Interviewer: What is the target, and what is the starting binder? The target's sequence, which may be one domain of the protein, is: MNSMKPSVQEIYLQPGEYFWGGENNRVKTLLGSCVAICIWHPRFKIGGMSHCLLPSRGSQGGEQPQAELSGKYVDECLEIFFREMVRAGTRKQDYVVKVFGGGNMFELKDPSGATVGERNIEMLKVVLAREGISIAAQHLGGKGHRNVIFQLWNGDCWVKHADLLLPTGHEET
The binder is a nanobody, numbered here simply by position along the chain. Its starting sequence is: QVQLQESGGGLVQAGGSLRLSCAVSGITFSIDLAYWYRQAPGKQRELVAIISFLGITYYADSAKGRFTISRDNTKNTVYLQMDNLKPEDTAVYYCNAYIGGRSYWGQGTQVTVSS

A model of the two together, with the target as the first chain:
């Protein structure tokens, strides 16, 4: 019997990072208000994971080259993944998409009435809807943080969600 | 029981404006995403605009700068303000909304732009 057991390469994403790889990869991240997008091709066992901080790029200096899309932004990171799909000779509809995060780490809201997490979730929905992409699984919103593990050999995502205990004076139920 | 009712279409001269409305009734959940599509005679239906619950928008290139999607969540109504209309904007305009994980369509409203 001739078997190979390739070692799993562990990847940990910091905020604003993304990873694209194949079936020997396991990708991990910790999410508060940020969102993770997990994209997986069931046949070729390739795909990627992102850790996006903000919905879109603001009016930041126009000195960034066009080709330097950033994983910080939901819309740009999805574009990065679409480019990877093209490079792989695949189609957007061939991928399974799962999404996580967008939590509220505190009960305090900004004056606009929306949290960063809520805005990230909303942008994610708009961009996926624009492209006609269905979400196969999601774990979004609510309170607290999430640990997410993405296994590229089978496309499974593991999520551990922890609620926050708030400072003194908050309701318990 | 969910119903989408479009209104505000009609005949308008080129350069004019129209405001379409899509009133949604019979719902127990908020409108999540709302869309405007259009279909000209002999053409495929095309996306015009999207708006999320919190007001994040997307516009097709043909609509950018001339059309504005908006919503009033207290009235469960979605709008499309169309300015500087051109004959190529002539189409049936459809409202589409995601509500409670399901997609619903209106019957459409005709917009005709004469030169």
């Amino acid at each position: 019997m001739n078997s190979m057991k390739p070692s799993v390469q562990e990847i940990y994403l910091q905020p604003g990072e993304y990873f694209w790889g194949g079936e020997n990869n396991r990708v991990k991240t910790l999410l508060g208000s940020c969102v993770a997008i997990c994209i997986w091709h069931p046949r070729f066992k390739i795909g990627g994971m992102s850790h996006c901080l903000l919905p879109s790029r603001g009016s930041q200096g126009g000195e960034q080259p066009q080709a330097e899309l950033s994983g910080k932004y939901v819309d740009e990171c999805l574009e990065i993944f679409f480019r990877e799909m093209v490079r792989a000779g695949t189609r957007k509809q061939d991928y399974v998409v799962k999404v996580f995060g967008g939590g509220n780490m505190f009960e305090l809201k900004d004056p606009s009435g929306a949290t960063v997490g809520e805005r990230n979730i909303e942008m994610l929905k708009v961009v996926l809807a624009r492209e006609g992409i269905s979400i196969a699984a999601q774990h979004l919103g609510g309170k607290g943080h999430r640990n997410v593990i993405f296994q590229l050999w089978n496309g499974d995502c593991w999520v551990k969600h922890a609620d926050l205990l708030l400072p003194t004076g908050h309701e318990e139920t | 029981q969910v119903q989408l009712q479009e209104s505000g279409g009609g005949l308008v001269q080129a350069g004019g404006s129209l405001r379409l409305s899509c009133a949604v009734s019979g719902i127990t959940f908020s409108i999540d995403l709302a869309y405007w599509y259009r279909q000209a005679p002999g053409k495929q239906r095309e996306l015009v605009a999207i708006i999320s619950f919190l007001g994040i928008t997307y516009y097709a290139d043909s609509a950018k700068g001339r059309f504005t999607i908006s919503r009033d969540n207290t009235k469960n109504t979605v709008y499309l303000q169309m300015d500087n209309l051109k004959p190529e904007d002539t189409a049936v305009y459809y409202c589409n909304a995601y509500i409670g994980g399901r997609s619903y369509w209106g019957q459409g409203t005709q917009v005709t732009v004469s030169s």

Designer: The target is the probable chemoreceptor glutamine deamidase CheD from Leptospiraceae, a family of bacteria. CheD enzymes modify the receptors that steer bacterial swimming. Everything said here about binding comes from a structure prediction model; no laboratory test stands behind it.

Interviewer: Where does the nanobody sit?

Designer: Mostly on helical surface of the target: E118, R119, E122, M123, K125, V126, A129 and R130, plus A114 in a loop. That surface mixes small greasy patches with charges. The binder meets it with CDR1 and CDR2. In CDR1, D32 forms a salt bridge with target K125, though it also sits near the like-charged E122; L33 lies against K125 and Y35 against A129. In CDR2, S52 hydrogen-bonds to E122, and F53 and L54 reach E122 through their backbones. L54 also covers A114 and E118, I56 covers E122, M123 and V126, I50 rests on A129 and R130, and Y58 on R130.

Interviewer: The first design is I50W. What does it replace?

Designer: I50 is a mid-sized greasy residue of CDR2, in contact with target A129 and R130. With tryptophan there, the design is a far poorer predicted binder, and the starting design stays the running best. The model no longer settles on a placement, so there are no new contacts to read. Tryptophan's bulk is probably too much for this spot.

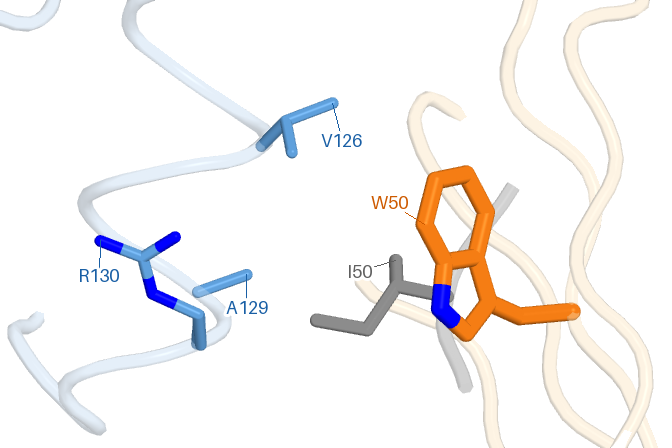
I50W in close-up, with the old side chain gray, the new one orange and target residues V126, A129 and R130 blue. Here and below, any dashes link polar atoms that lie close in one sampled model; the discussion ignores those that don't recur across predictions.

Interviewer: Next is L33I, a replacement in CDR1 that keeps the side chain greasy and the same size. What is at stake?

Designer: The contact between L33 and target K125. Computed binding goes down, and the running best is unchanged. The placement becomes uncertain here too. Since size and greasiness are conserved, the side chain's shape may be what matters, but the contacts don't settle it.

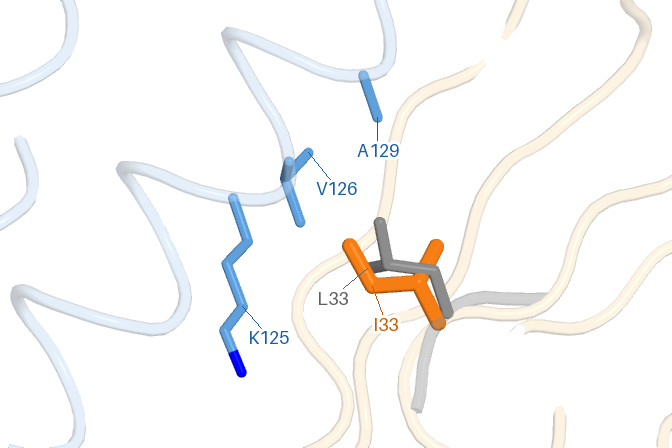
L33I in close-up, with target residues K125, V126 and A129.

Interviewer: Then S52V. S52 is the small polar residue in CDR2.

Designer: It hydrogen-bonds to target E122 and rests against it. Valine brings a large predicted loss, so the design is not carried forward. No reliable pose emerges. A likely reason is that valine, being nonpolar, can't replace the hydrogen bond to a charged glutamate.

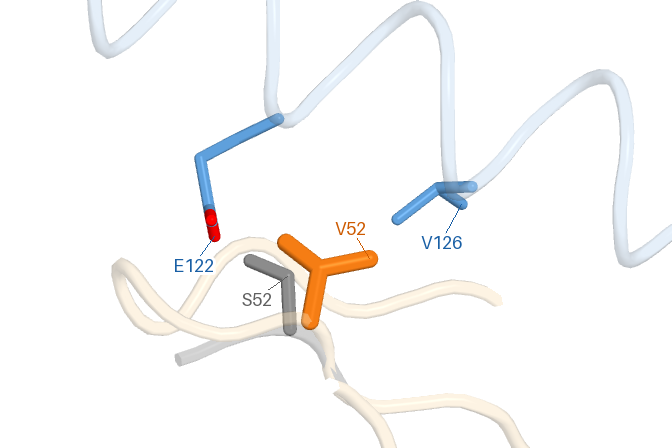
S52V laid onto the earlier design's pose, with target residues E122 and V126.

Interviewer: Back to position 50, now with I50D. There is an arginine nearby, so could an acid pair with it?

Designer: The idea is reasonable, as I50 touches both A129 and R130 of the target. Yet this design is much less likely to bind, by the model, and the running best stands. The pose is lost, so no pairing with R130 can be claimed. Presumably a charged side chain is a poor substitute for a greasy one beside A129.

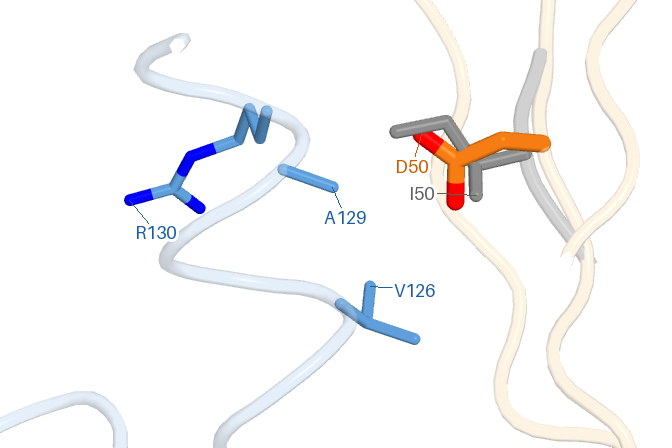
I50D laid onto the earlier design's pose, with target residues V126, A129 and R130.

Interviewer: Y58W swaps one aromatic for a larger one at the far end of CDR2. What does Y58 do?

Designer: It lies against target R130. The tryptophan design is superior by the score and becomes the running best. W58 keeps the same R130 contact, so the listed contacts don't show what improved. The larger aromatic surface may simply cover the arginine better.

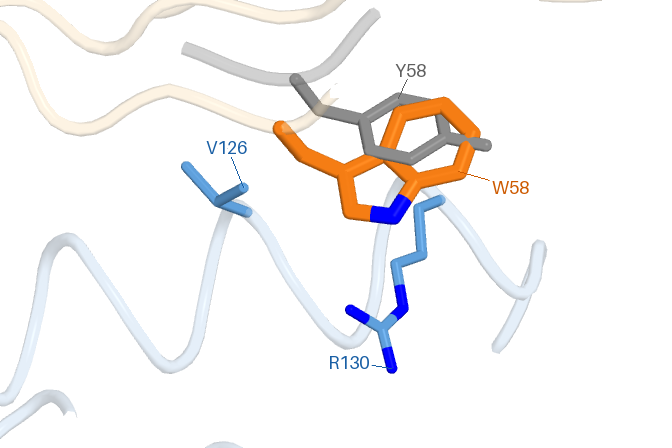
Y58W in close-up, with target residues V126 and R130.

Interviewer: Now two replacements at once: L33H in CDR1 and L54I in CDR2.

Designer: In the running best, L33 has only light contact with target K125, V126 and A129. L54 does more, covering A114, E118 and E122 and hydrogen-bonding to E122 through its backbone. Together the replacements make a far poorer predicted binder, so neither is kept. The interface can't be placed with confidence. Histidine is more polar than leucine, which may hurt at 33, but the pair can't tell us which change does the damage.

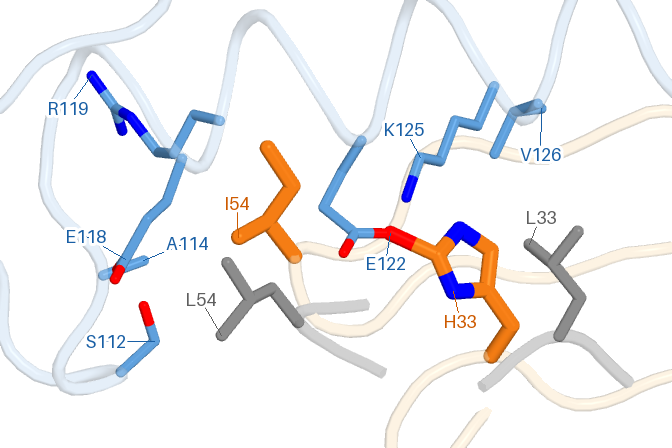
L33H and L54I in close-up, with target residues including A114, E118, E122, K125 and V126.

Interviewer: G55R puts a long, positively charged side chain where there was none, close to an acidic residue. Does it find a partner?

Designer: G55 itself only grazes target E122. Predicted binding is essentially unchanged, and the running best is retained. R55 makes no lasting contact with the target. It probably points into solvent, where its charge neither helps nor harms.

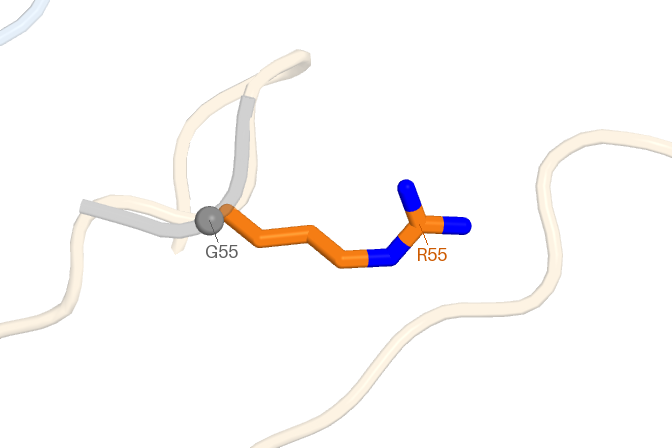
G55R in close-up, with no target residue near enough to be drawn.

Interviewer: L33M is another greasy replacement at position 33, this time a more flexible one.

Designer: L33 still has just that light contact with K125, V126 and A129. Methionine gives a large predicted loss, and the design is dropped. Oddly, M33 sits firmly against target K125 and V126, and L54 gains contact with R119, while Y35 loses A129. More contacts on paper don't make a better score here, and the listed ones don't explain the drop.

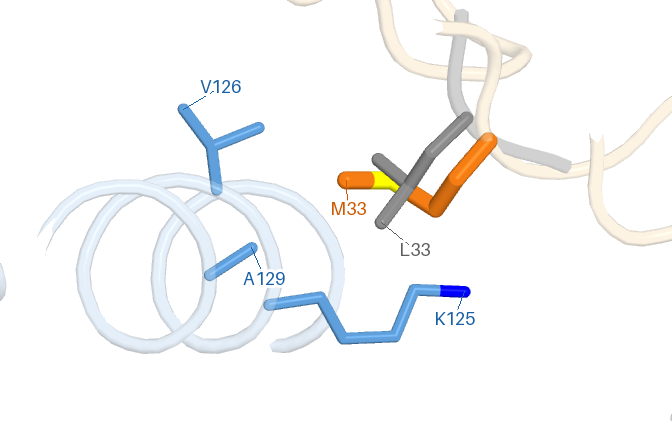
L33M in close-up, with target residues K125, V126 and A129.

Interviewer: The next design pairs F53Y in CDR2 with Y98D in CDR3. What do the old residues contribute?

Designer: F53 hydrogen-bonds to target E122 through its backbone, and Y98 has no steady contact with the target. Computed binding goes up by a large margin, and this pair becomes the running best. Y53 keeps the backbone bond, D98 still touches nothing on the target, and L33 now rests against V126 as well as K125. Tyrosine's added polarity could suit the charged surroundings, but the two changes came together, so the credit can't be divided.

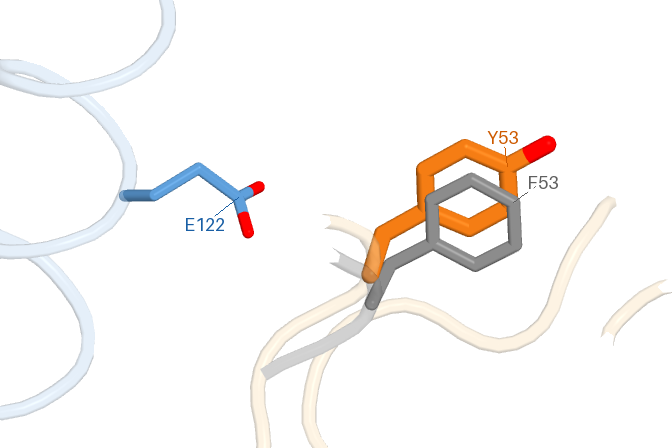
F53Y in close-up, with target residue E122.

Interviewer: Y35R and I56L come next, one in each loop.

Designer: Y35 lies against target A129, and I56 covers E122, M123 and V126. The outcome is level with the running best, which therefore stays. L56 keeps all three of I56's contacts, as one might expect from a greasy side chain of equal size. R35 has only a loose hold on A129. Elsewhere, I50 loses V126, L54 loses A114 and Y53 loses its backbone bond to E122. Why those losses cost nothing overall is unclear.

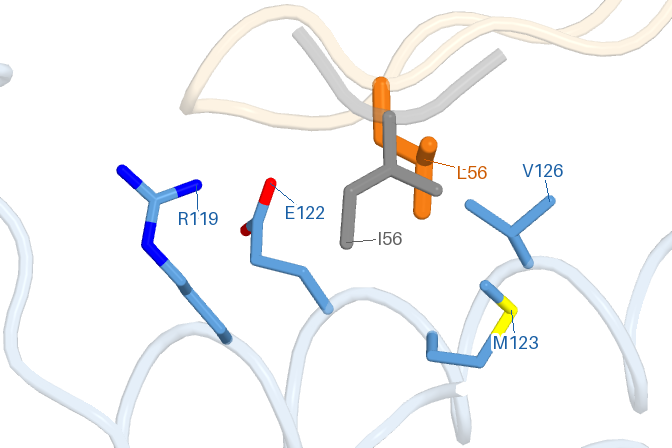
I56L in close-up, with target residues R119, E122, M123 and V126.

Interviewer: L33M returns, now joined by I50E.

Designer: In the current running best, L33 touches target K125 and V126, and I50 touches V126, A129 and R130. The double replacement is far inferior by the score and goes no further. The model finds no dependable pose. A charged glutamate probably fits poorly against V126 and A129, though L33M alone already scored far lower in an earlier background, so the blame can't be assigned.

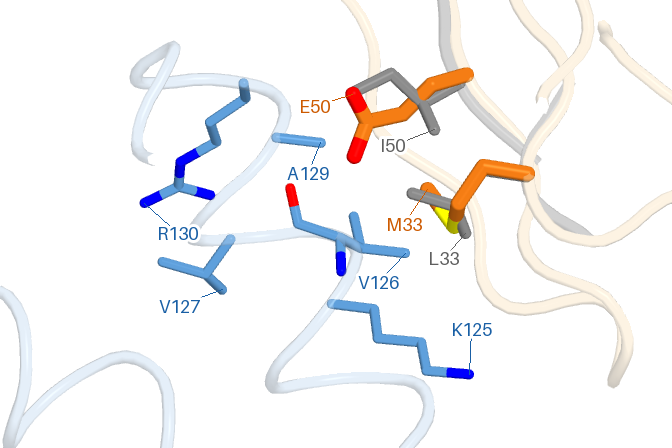
L33M and I50E laid onto the earlier design's pose, with target residues K125, V126, A129 and R130.

Interviewer: What about L33Y with Y53H, which puts an aromatic in CDR1 and removes the tyrosine from position 53?

Designer: L33 contacts K125 and V126 of the target, while Y53 offers its backbone bond to E122. This is another steep predicted loss, and the running best holds. Neither new residue can be placed reliably. Tyrosine is much bulkier than leucine and may crowd position 33, but the effect of histidine at 53 can't be separated from it.

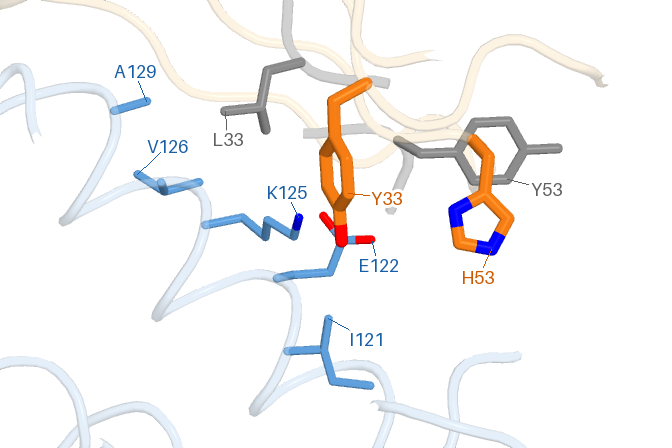
L33Y and Y53H in close-up, with target residues including E122, K125, V126 and A129.

Interviewer: Y35H is a single replacement. Is a smaller, more polar ring acceptable beside A129?

Designer: Y35 is the residue that covers that alanine. With histidine the design is a poorer predicted binder, and it isn't adopted. H35 has only a weak contact with A129, and I50 loses V126, while D32 presses closer on K125. The smaller ring perhaps covers less of the greasy surface. That can't be the whole story, since R35 also loosens this contact, in a design that held level.

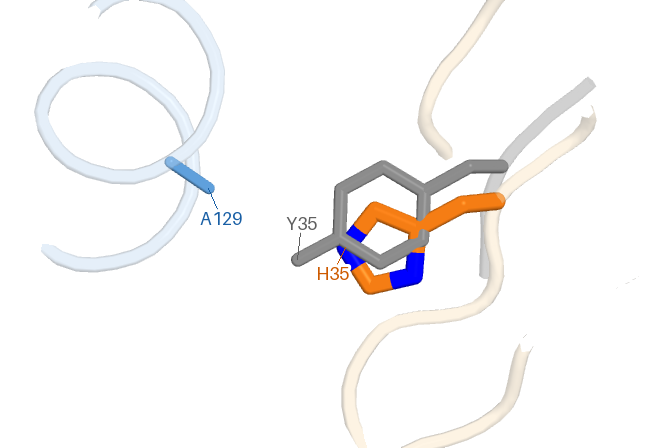
Y35H in close-up, with target residue A129.

Interviewer: Y35V and S52N are tried together.

Designer: They replace the aromatic against target A129 and the serine that hydrogen-bonds to E122. By the model, the design is far less likely to bind, and the running best remains. The pose is no longer trustworthy. Asparagine is polar like serine but larger, so polarity alone may not be enough at 52; the valine could equally be at fault.

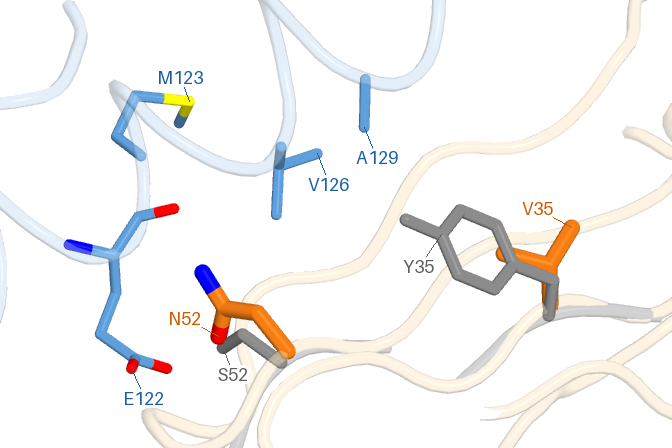
Y35V and S52N laid onto the earlier design's pose, with target residues E122, M123, V126 and A129.

Interviewer: Here L33I is back, in the company of Y35T.

Designer: L33 touches target K125 and V126, and Y35 touches A129. Computed binding falls sharply, so both replacements are set aside. I33 retains both of L33's contacts, whereas T35 has no steady contact with the target, and L54 lets go of A114 and E118. Threonine is probably too small to cover A129, but L33I was already unfavorable by itself in the starting design.

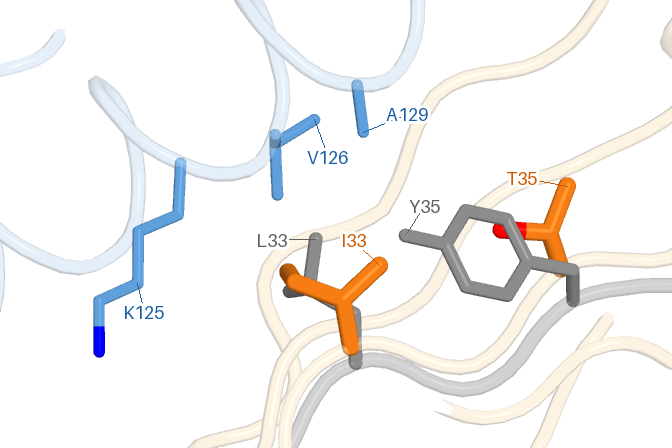
L33I and Y35T in close-up, with target residues K125, V126 and A129.

Interviewer: S52T and I56V are both conservative replacements in CDR2. Do they pass?

Designer: S52 supplies the hydrogen bond to target E122, and I56 covers E122, M123 and V126. Even so, there is a large predicted loss, and the running best is kept. The model can't place the loop with confidence. Threonine keeps a hydroxyl but adds bulk, and valine is shorter than isoleucine; either could matter, and the pair doesn't say which.

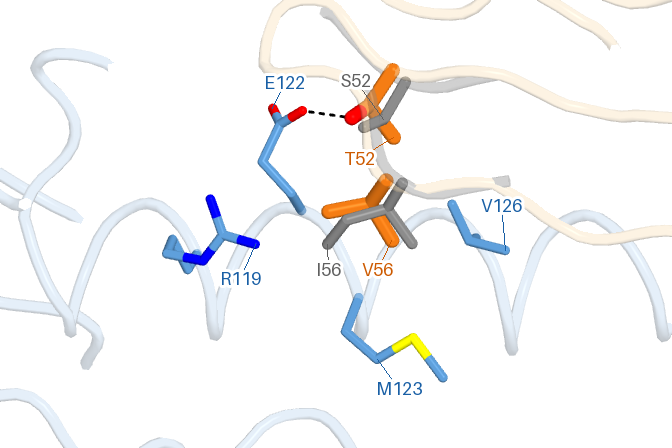
S52T and I56V in close-up, with target residues R119, E122, M123 and V126.

Interviewer: And D32I with Y35G?

Designer: D32 makes the salt bridge to target K125, despite lying near the acidic E122, and Y35 covers A129. The result is a much poorer predicted binder, and the running best is not displaced. No firm pose remains. Isoleucine has no charge to offer K125, and glycine has no side chain to cover A129. Both losses are plausible causes, and they can't be told apart.

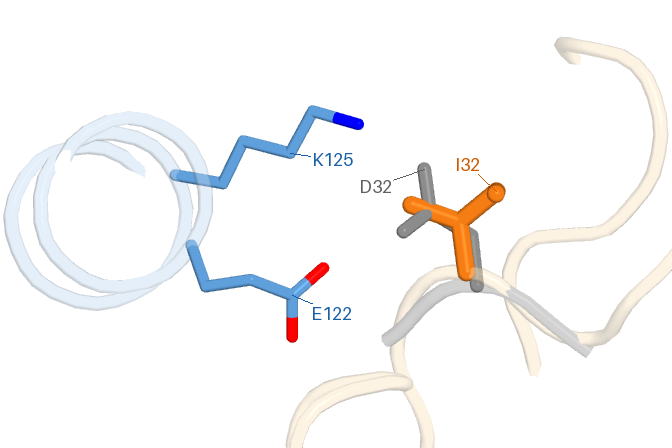
D32I laid onto the earlier design's pose, with target residues E122 and K125.

Interviewer: So which design ends up on top?

Designer: The one carrying Y58W, F53Y and Y98D. It is a far better predicted binder than the starting design, and its modelled interface is confident. Its sequence is: QVQLQESGGGLVQAGGSLRLSCAVSGITFSIDLAYWYRQAPGKQRELVAIISYLGITWYADSAKGRFTISRDNTKNTVYLQMDNLKPEDTAVYYCNADIGGRSYWGQGTQVTVSS

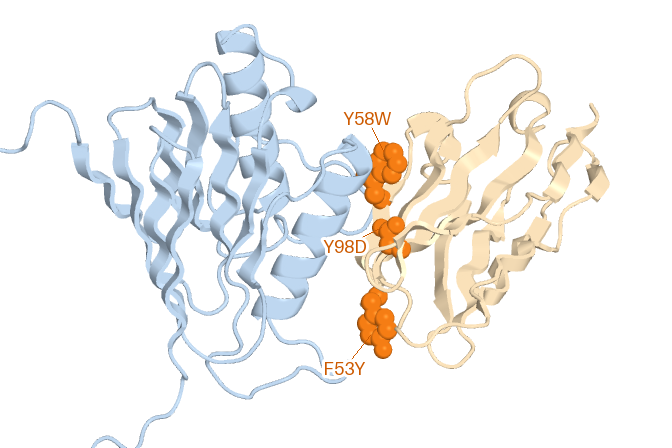
The whole final complex, with the target pale blue, the binder pale orange and the side chains that differ from the start shown as orange spheres.

Interviewer: What does this target want from a binder?

Designer: The predictions favor a greasy CDR core with a few well-placed polar groups. Position 33 wants leucine: isoleucine and methionine each lose when tried alone, and histidine and tyrosine appear only in losing pairs. Position 50 wants a mid-sized greasy residue against V126, A129 and R130; tryptophan and aspartate both fail there alone, and glutamate fails in a pair.

Position 52 wants the small, polar serine facing E122. Valine is clearly unfavorable, while threonine and asparagine are doubtful because they were tested only in pairs. At 56, isoleucine is safe and leucine looks tolerable, with valine uncertain. At 54, leucine is the choice to keep, though its only replacement came with another.

Position 58 wants a large aromatic on R130, with tryptophan preferred to tyrosine. Position 35 is best left as tyrosine: histidine loses alone, arginine is tolerated in one pair, and the smaller residues appear only in designs that fail. D32 is worth keeping for its salt bridge to K125, although its replacement was never isolated. Tyrosine at 53 and aspartate at 98 are favored as a pair, with their shares unknown. Position 55 seems indifferent to arginine.

What to avoid is charge or excess bulk at 50, a nonpolar side chain at 52, and the assumption that a similar residue, or one with more contacts, will score as well.